The target is a DUF695 domain-containing protein from Bacteroidota.

Target sequence: MAKARCFDIALIKFKEIQNRFPHLIMTLDYDDEFVDLSMEIPKQSGIDFDICLNLQNEDELHIVTNYLWCQFFSAHSELLVEKFFESVVGLINGNYRILQYVRNDEVYKAFLQKPKDDNWETIYKGYQKIRMPWTTVKKNVIQNGKDSKLITIHKVNS

Starting nanobody, numbered sequentially along the chain: QVQLQESGGGLVQAGGSLRLSCAASGSSISTYAMGWYRQAPGKQRELVAHSRDEDFLSYADSVKGRFTISRDNAKNTVYLQMNSLKPEDTAVYYCNAMVERRRFGPKDYWGQGTQVTVSS

Predicted structure:
Amino acid sequence: MAKARCFDIALIKFKEIQNRFPHLIMTLDYDDEFVDLSMEIPKQSGIDFDICLNLQNEDELHIVTNYLWCQFFSAHSELLVEKFFESVVGLINGNYRILQYVRNDEVYKAFLQKPKDDNWETIYKGYQKIRMPWTTVKKNVIQNGKDSKLITIHKVNS
Amino acid sequence: QVQLQESGGGLVQAGGSLRLSCAASGSSISTYAMGWYRQAPGKQRELVAHSRDEDFLSYADSVKGRFTISRDNAKNTVYLQMNSLKPEDTAVYYCNAMVERRRFGPKDYWGQGTQVTVSS
């Protein structure tokens, strides 16, 4: 019962995303051998990078990009489903951004951010590994409809 | 496909230590990125520590310097050594195996979780 509900919730939200952007190619897949439901939004006119959405393990909503992998636990929570939906819409329309922290040419953490006043609010934190204990840190901003920017900052404490 | 079973959780005093283990079966952990996540009641599940392989480790800022992920490919087991525990570390801890797929992004496999409770 609860598991079937999460599938229905995800399907409704994926279709709402399709309906919100009727000129974009978005392909639903019900037959993936590894996930319960997925939707691919490939790089295309109006979309600067691939976005894949999926429901895994019955109730986990995922947003997958080359720059950040977001996992929303779980689709039982109306608040988290709405956060997932708003995040997808925000990524597509360019209102949300991904901020990556890069050290030694490797991403070691990345944040999904929405606008808040004149600044950015982090709504999801993803962590990548680092190996080197001291290095220069750079920022990489990925935002649909805007050129990527690499900004050098000095090493952060610890 | 891969099945994960956590152990080592329990009740511990603040400042104490615990070692979590994650035994994998059905597949070798050498082909997966392995990780530990945690989820407190009413909160979003968050990454704690991640091991892409033996050389590429990462940690959440809140546990850096206190927690250590390690793996033993021969025993098909991943560990989380947790030192200097704080009440805010109280959560269910989940072992994760992730494989990148060519299409539709990564696939997660999860254990059932083990409760860690840190009392003051």

None of these binders has been made or tested; all structures and binding effects are computed predictions.

## Design 1

With p.Asp55Ser in CDR2 and p.Phe104Gly in CDR3, the nanobody is predicted to bind far better than the starting sequence. Phe104 lies against target Asp29, Asp32, Ser38, Glu40 and Cys52. Glycine gives up this packing but keeps the backbone hydrogen bond to target Asn54, so a bulky ring may suit this acidic patch poorly. Ser55 only grazes target Lys129, which Asp55 does not steadily reach. Neither change can be credited alone, and the design becomes the template.

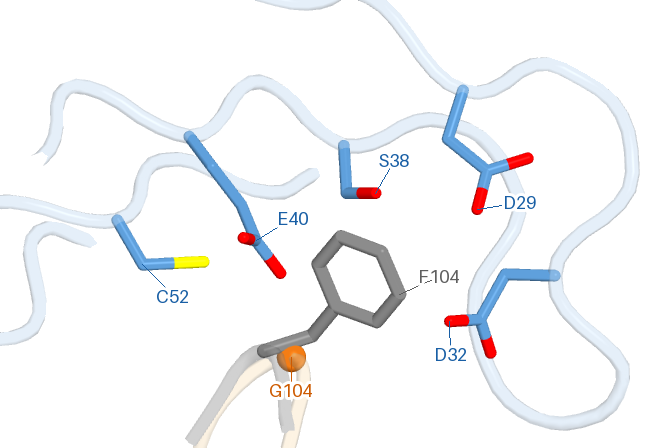
The p.Phe104Gly site beside target Asp29, Asp32, Ser38, Glu40 and Cys52, with the old side chain gray, the new orange and target residues blue. Dashes in these pictures mark polar contacts in a single prediction; the text follows the consensus of the predictions, so the two can differ.

## Design 2

For p.Phe56Trp with p.Ser58Tyr, both in CDR2, the computed verdict is neutral. Trp56 adds target Gln128 to the Lys129 contact made by phenylalanine. Tyr58 still rests on target Tyr127 and Gln128 but loses serine's hydrogen bonds to their backbone. Gain and loss may cancel, and the template stays.

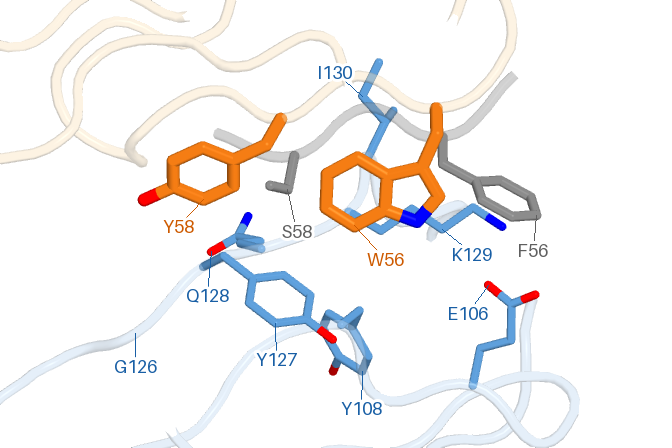
Changes p.Phe56Trp and p.Ser58Tyr near target Tyr127, Gln128, Lys129 and Ile130.

## Design 3

Once p.Phe56Gly and the CDR3 change p.Lys107Arg are introduced, the predicted interaction weakens sharply. Glycine has no side chain to replace the ring of Phe56 against target Lys129, a plausible cost. Arg107 preserves lysine's hydrogen bonds to target Asn57 and the Phe34 backbone, so its contacts reveal no penalty.

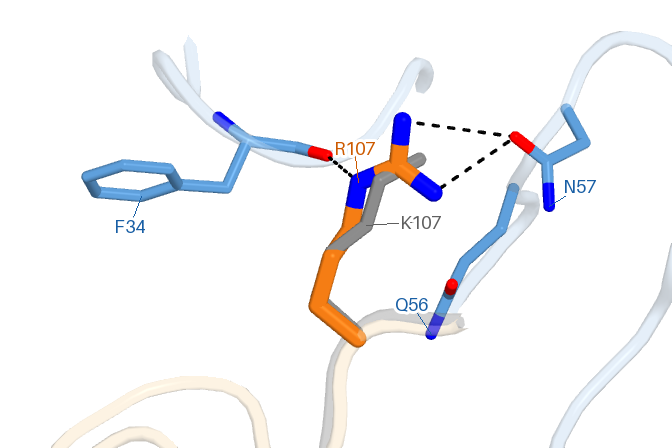
Change p.Lys107Arg beside target Phe34, Gln56 and Asn57.

## Design 4

The variant with p.Ser58Asp and p.Asp108Ile has higher predicted affinity than the template. In CDR3, Asp108 hydrogen-bonds to target Gln71 but sits near the like charge of target Glu60. Isoleucine sacrifices that bond, presumably relieves the repulsion, and packs against target His62 as well as Trp69, while backbone bonds to target Gln56 and Asn57 persist. Asp58 loses serine's hydrogen bonds but stays against target Lys129. Both changes enter the template.

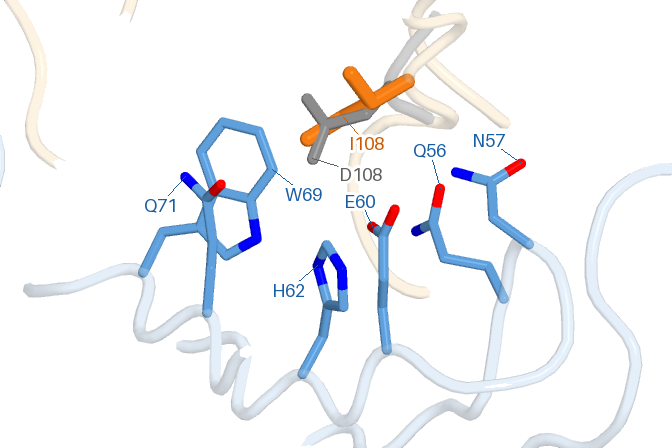
Change p.Asp108Ile among target Gln56, Asn57, Glu60, His62, Trp69 and Gln71.

## Design 5

With p.Asp58Tyr and p.Gly104Leu, the nanobody is expected to bind worse. Tyr58 leaves target Lys129 for Tyr127 and Gln128. Leu104 merely brushes target Glu40, Cys52 and Val64, the backbone bond to target Asn54 disappears, and the binder shifts. Bulk at 104 may be displacing the loop.

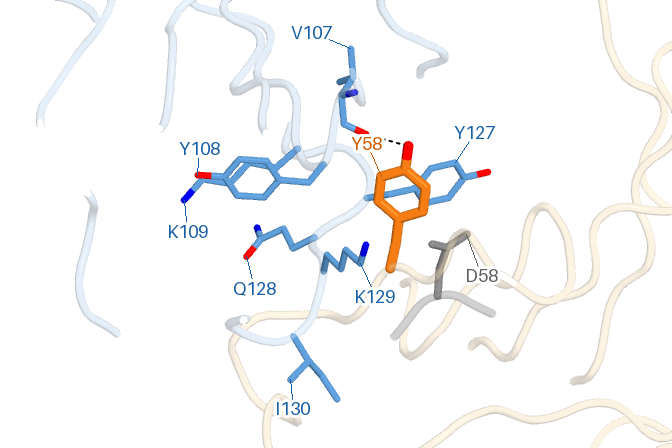
Change p.Asp58Tyr near target Tyr127, Gln128 and Lys129.

## Design 6

For p.Arg101Phe with p.Lys107Arg, the predicted verdict is strongly destabilizing for binding. In CDR3, Arg101 forms a salt bridge with target Asp32 and lies against Phe34 and Val35. Phenylalanine cannot pair with the acid and moves to target Val64, which may explain part of the decline. Arg107 again reproduces lysine's contacts.

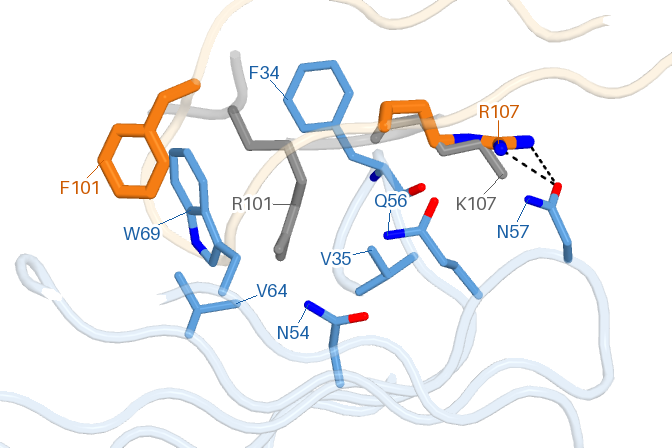
Changes p.Arg101Phe and p.Lys107Arg near target Phe34, Val35, Asn57 and Val64.

## Design 7

Once p.Asp58Gly and p.Gly104Leu are introduced, the modelled interaction becomes much weaker. Gly58 retains little of aspartate's contact with target Lys129. Leu104 keeps the backbone bond to target Asn54 this time, so losing that bond cannot explain both leucine results. Here, either the missing side chain at 58 or the added one at 104 could be responsible.

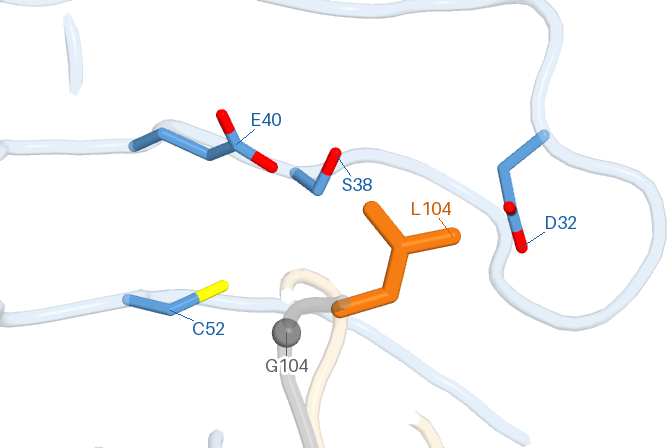
Change p.Gly104Leu near target Asp32, Ser38, Glu40 and Cys52.

## Design 8

The variant with p.Asp58Asn and p.Tyr59Phe has predicted affinity similar to that of the template, which is retained. Asn58 exchanges target Lys129 for Tyr127, and either ring at CDR2 position 59 only skims target Gln128 and Ile130. Neither the charge at 58 nor the hydroxyl at 59 appears essential.

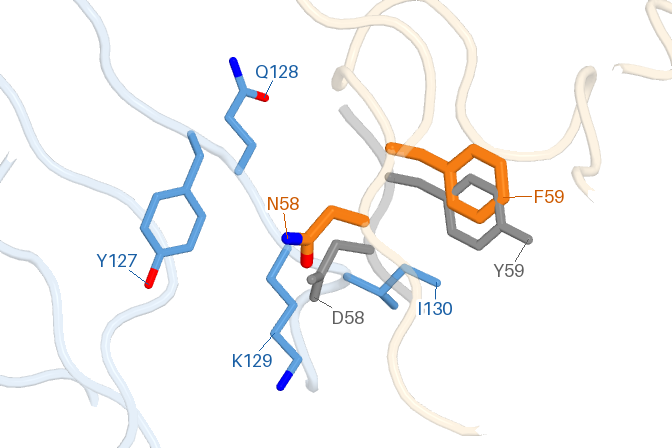
Changes p.Asp58Asn and p.Tyr59Phe beside target Tyr127, Gln128, Lys129 and Ile130.

## Design 9

With p.Arg101Tyr and p.Lys107Arg, the nanobody is predicted to bind far worse. Tyr101 stays against target Phe34 but loses Val35 and the Asp32 salt bridge. Arg107 keeps the hydrogen bonds yet no longer packs against target Phe34. Every design containing it has fared very poorly, though always alongside another change.

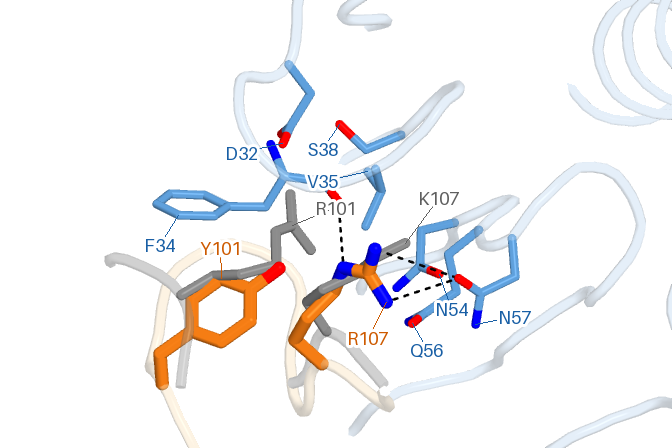
Changes p.Arg101Tyr and p.Lys107Arg near target Asp32, Phe34, Val35 and Asn57.

## Design 10

For p.Arg103His with p.Pro106Val, both in CDR3, the computed verdict is destabilizing for binding. Histidine, usually uncharged, still touches target Glu40 but lacks arginine's salt bridge to it. Val106 matches proline's packing on target Trp69 and backbone bond to Gln56. The lost charge pair is the likelier cause, although binder Gly104 also loses its bond to target Asn54.

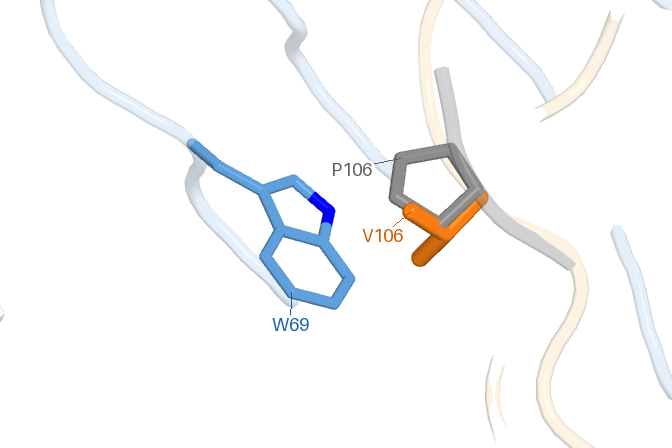
Change p.Pro106Val beside target Trp69.

## Design 11

Once p.Asp58Asn and p.Arg101Tyr are introduced, the predicted interaction weakens. Asn58 moves to target Tyr127, as in the neutral design 8, so suspicion falls on Tyr101. It keeps target Phe34 and Val35 but loses the Asp32 salt bridge, which binder Arg102 takes up as the nanobody shifts. The decline is smaller than in design 9, hinting that Arg107 carries its own cost.

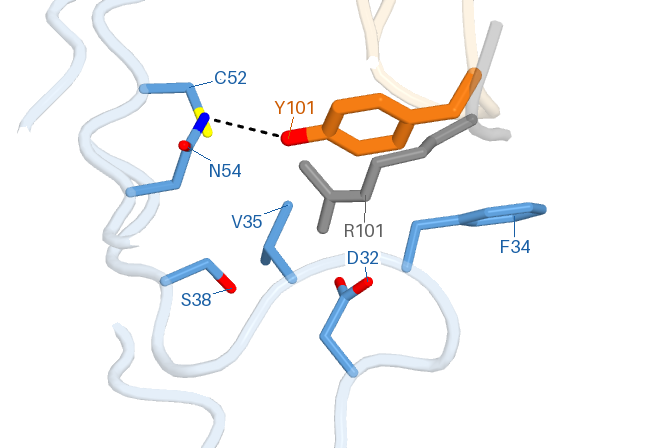
Change p.Arg101Tyr near target Asp32, Phe34 and Val35.

## Design 12

The variant with p.Gly105Met and p.Pro106Ile, both in CDR3, has higher predicted affinity than the template. Gly105 scarcely reaches target Val64, whereas methionine packs against target Phe34 and Val35, plausibly burying nonpolar surface. Ile106 preserves proline's contacts with target Gln56 and Trp69. The binder also repositions: Arg102 replaces Arg101 as the partner of target Asp32, and Arg103 pairs with target Asp50. Both changes are carried forward.

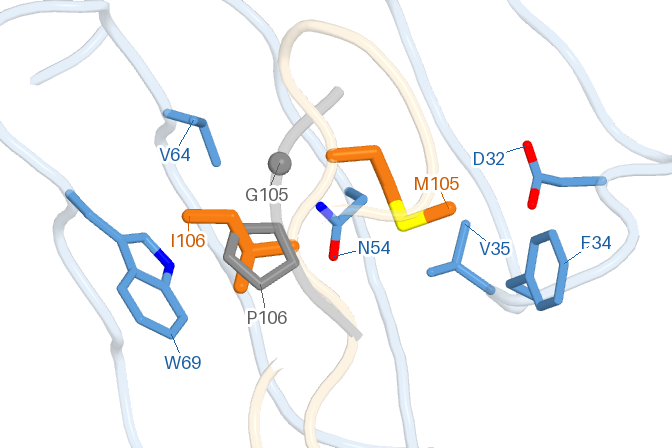
Changes p.Gly105Met and p.Pro106Ile near target Phe34, Val35, Val64 and Trp69.

## Design 13

With p.Asp58Gly and p.Met105Ser, the nanobody is expected to bind much worse. Asp58 lies along target Tyr127, Gln128 and Lys129 in this template, a stretch that glycine hardly reaches. Small, polar Ser105 abandons target Phe34 and Val35, and binder Arg103 loses its salt bridge to target Asp50. Losses in both loops probably contribute.

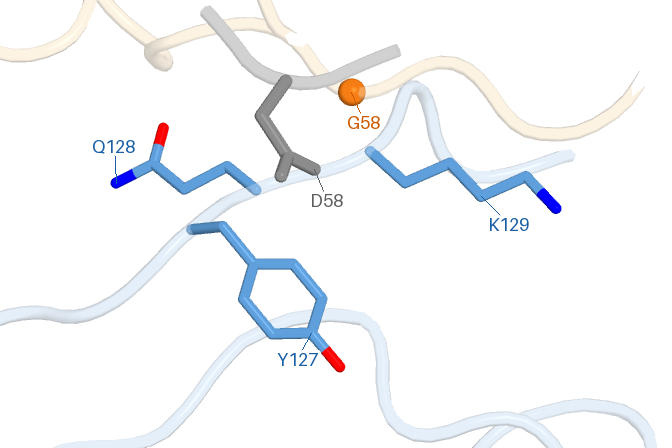
Change p.Asp58Gly beside target Tyr127, Gln128 and Lys129.

## Design 14

For p.Phe56Leu with p.Arg103Asn, the predicted verdict is strongly unfavorable for binding. Leu56 loses the ring's packing against target Glu106 and barely meets Lys129. Asn103 trades the salt bridge with target Asp50 for a hydrogen bond to Glu40. The result is consistent with a preference for an aromatic at 56, a positive charge at 103, or both.

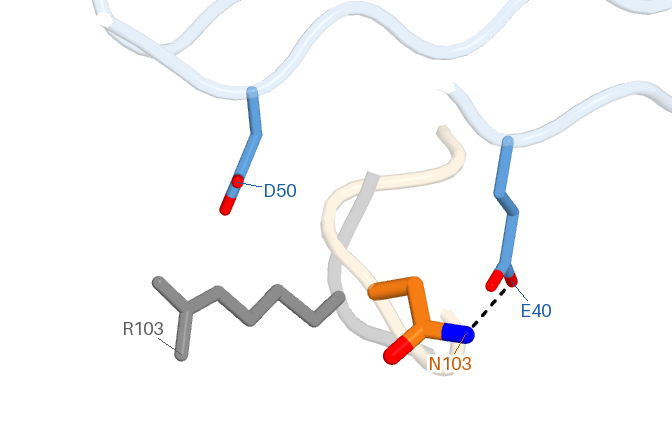
Change p.Arg103Asn near target Glu40 and Asp50.

## Design 15

Once p.Arg101Phe and p.Arg103Lys are introduced, the computed interaction weakens. Phe101 adds target Val35 to arginine's Phe34 contact, but binder Met105 leaves both, suggesting competition for one patch. Lys103 keeps the charge yet loses the salt bridge to target Asp50, so arginine's reach and shape may matter too.

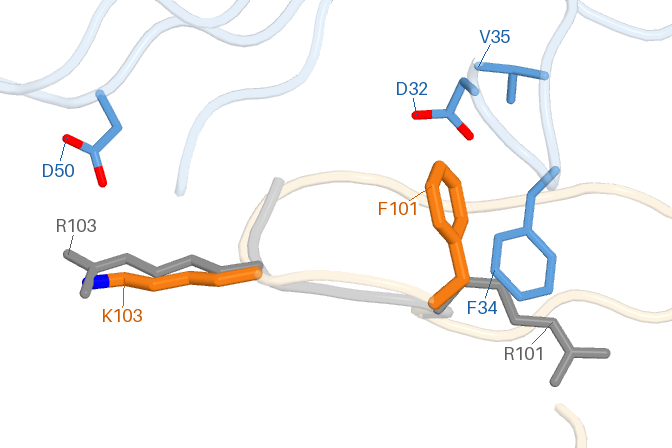
Changes p.Arg101Phe and p.Arg103Lys near target Asp32, Phe34, Val35 and Asp50.

## Design 16

The variant with p.Met105Leu and p.Ile106Val has about the same predicted affinity as the template, which remains in place. Leu105 holds target Val35 while losing Phe34, and Val106 keeps isoleucine's contacts with target Gln56 and Trp69. Both positions seem to tolerate similar nonpolar side chains.

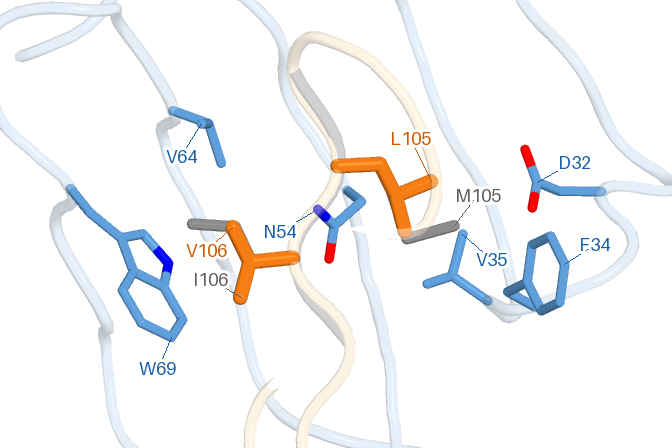
Changes p.Met105Leu and p.Ile106Val near target Phe34, Val35 and Trp69.

## Design 17

With p.Asp58His and the CDR3 change p.Arg102Ser, the nanobody is predicted to bind worse. His58 keeps aspartate's packing and adds hydrogen bonds to the backbone of target Gln128 and Lys129. Ser102, however, loses arginine's salt bridge to target Asp32 and hydrogen bond to Ser38. That loss apparently outweighs any gain in CDR2.

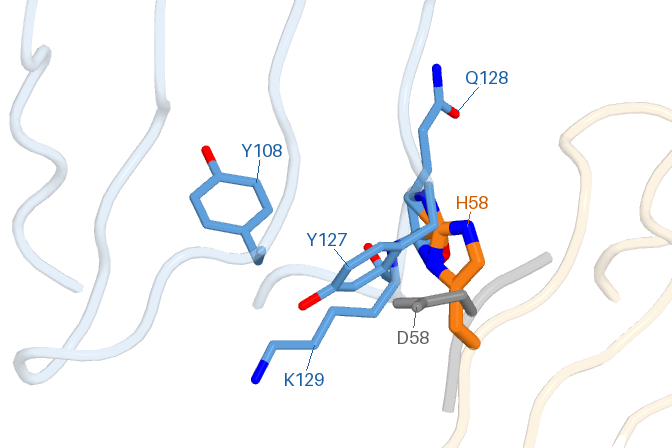
Change p.Asp58His beside target Tyr127, Gln128 and Lys129.

## Design 18

For p.Leu57Phe with p.Arg102Trp, the computed verdict is a large loss of binding strength. CDR2 position 57 remains peripheral, brushing target Ile130 instead of Lys129. Trp102 finds no steady partner in place of target Asp32 and Ser38, suggesting that bulk cannot substitute for arginine's charge and hydrogen bonding.

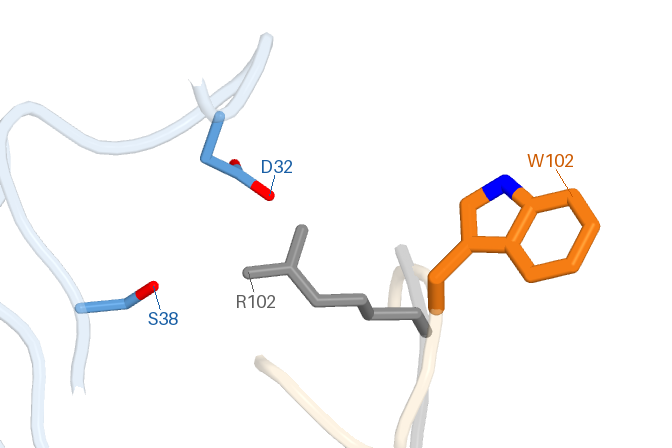
Change p.Arg102Trp near target Asp32 and Ser38.

## What the predictions favor

Design 12 is the best overall and is predicted to bind far better than the starting nanobody. It carries p.Asp55Ser, p.Ser58Asp, p.Phe104Gly, p.Gly105Met, p.Pro106Ile and p.Asp108Ile.

Final sequence: QVQLQESGGGLVQAGGSLRLSCAASGSSISTYAMGWYRQAPGKQRELVAHSRDESFLDYADSVKGRFTISRDNAKNTVYLQMNSLKPEDTAVYYCNAMVERRRGMIKIYWGQGTQVTVSS

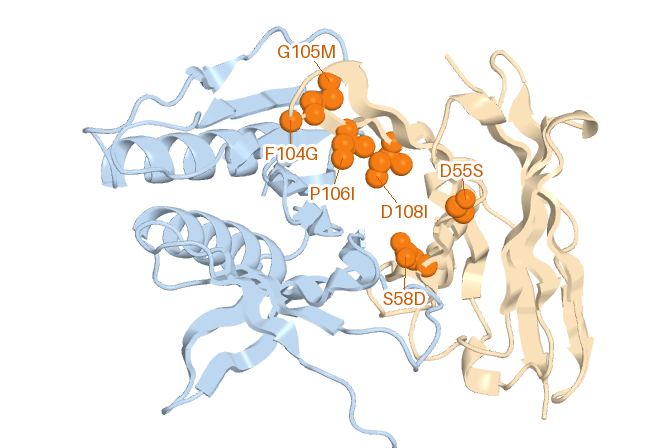
The final complex, with the target pale blue, the binder pale orange and side chains that differ from the start as orange spheres.

CDR3 carries most of the modelled interface. The predictions favor arginine at 102 and 103, facing target Asp32 and Asp50, followed by glycine at 104. They favor nonpolar side chains at 105, against target Phe34 and Val35, and at 106 and 108, against target Trp69. Arg101 and Lys107 are best retained beside target Phe34.

In CDR2, an aromatic at 56 suits target Lys129, while position 58 appears to accept aspartate or asparagine along the same target loop. Framework Tyr37, Arg45 and Trp110, never varied, rest against target Phe73.

Because the changes come in pairs, individual preferences remain inferences. The predictions argue against glycine at 56 or 58, aromatics at 101, replacing the arginines at 102 and 103, bulk at 104, serine at 105, arginine at 107, and an acid at 108 beside target Glu60.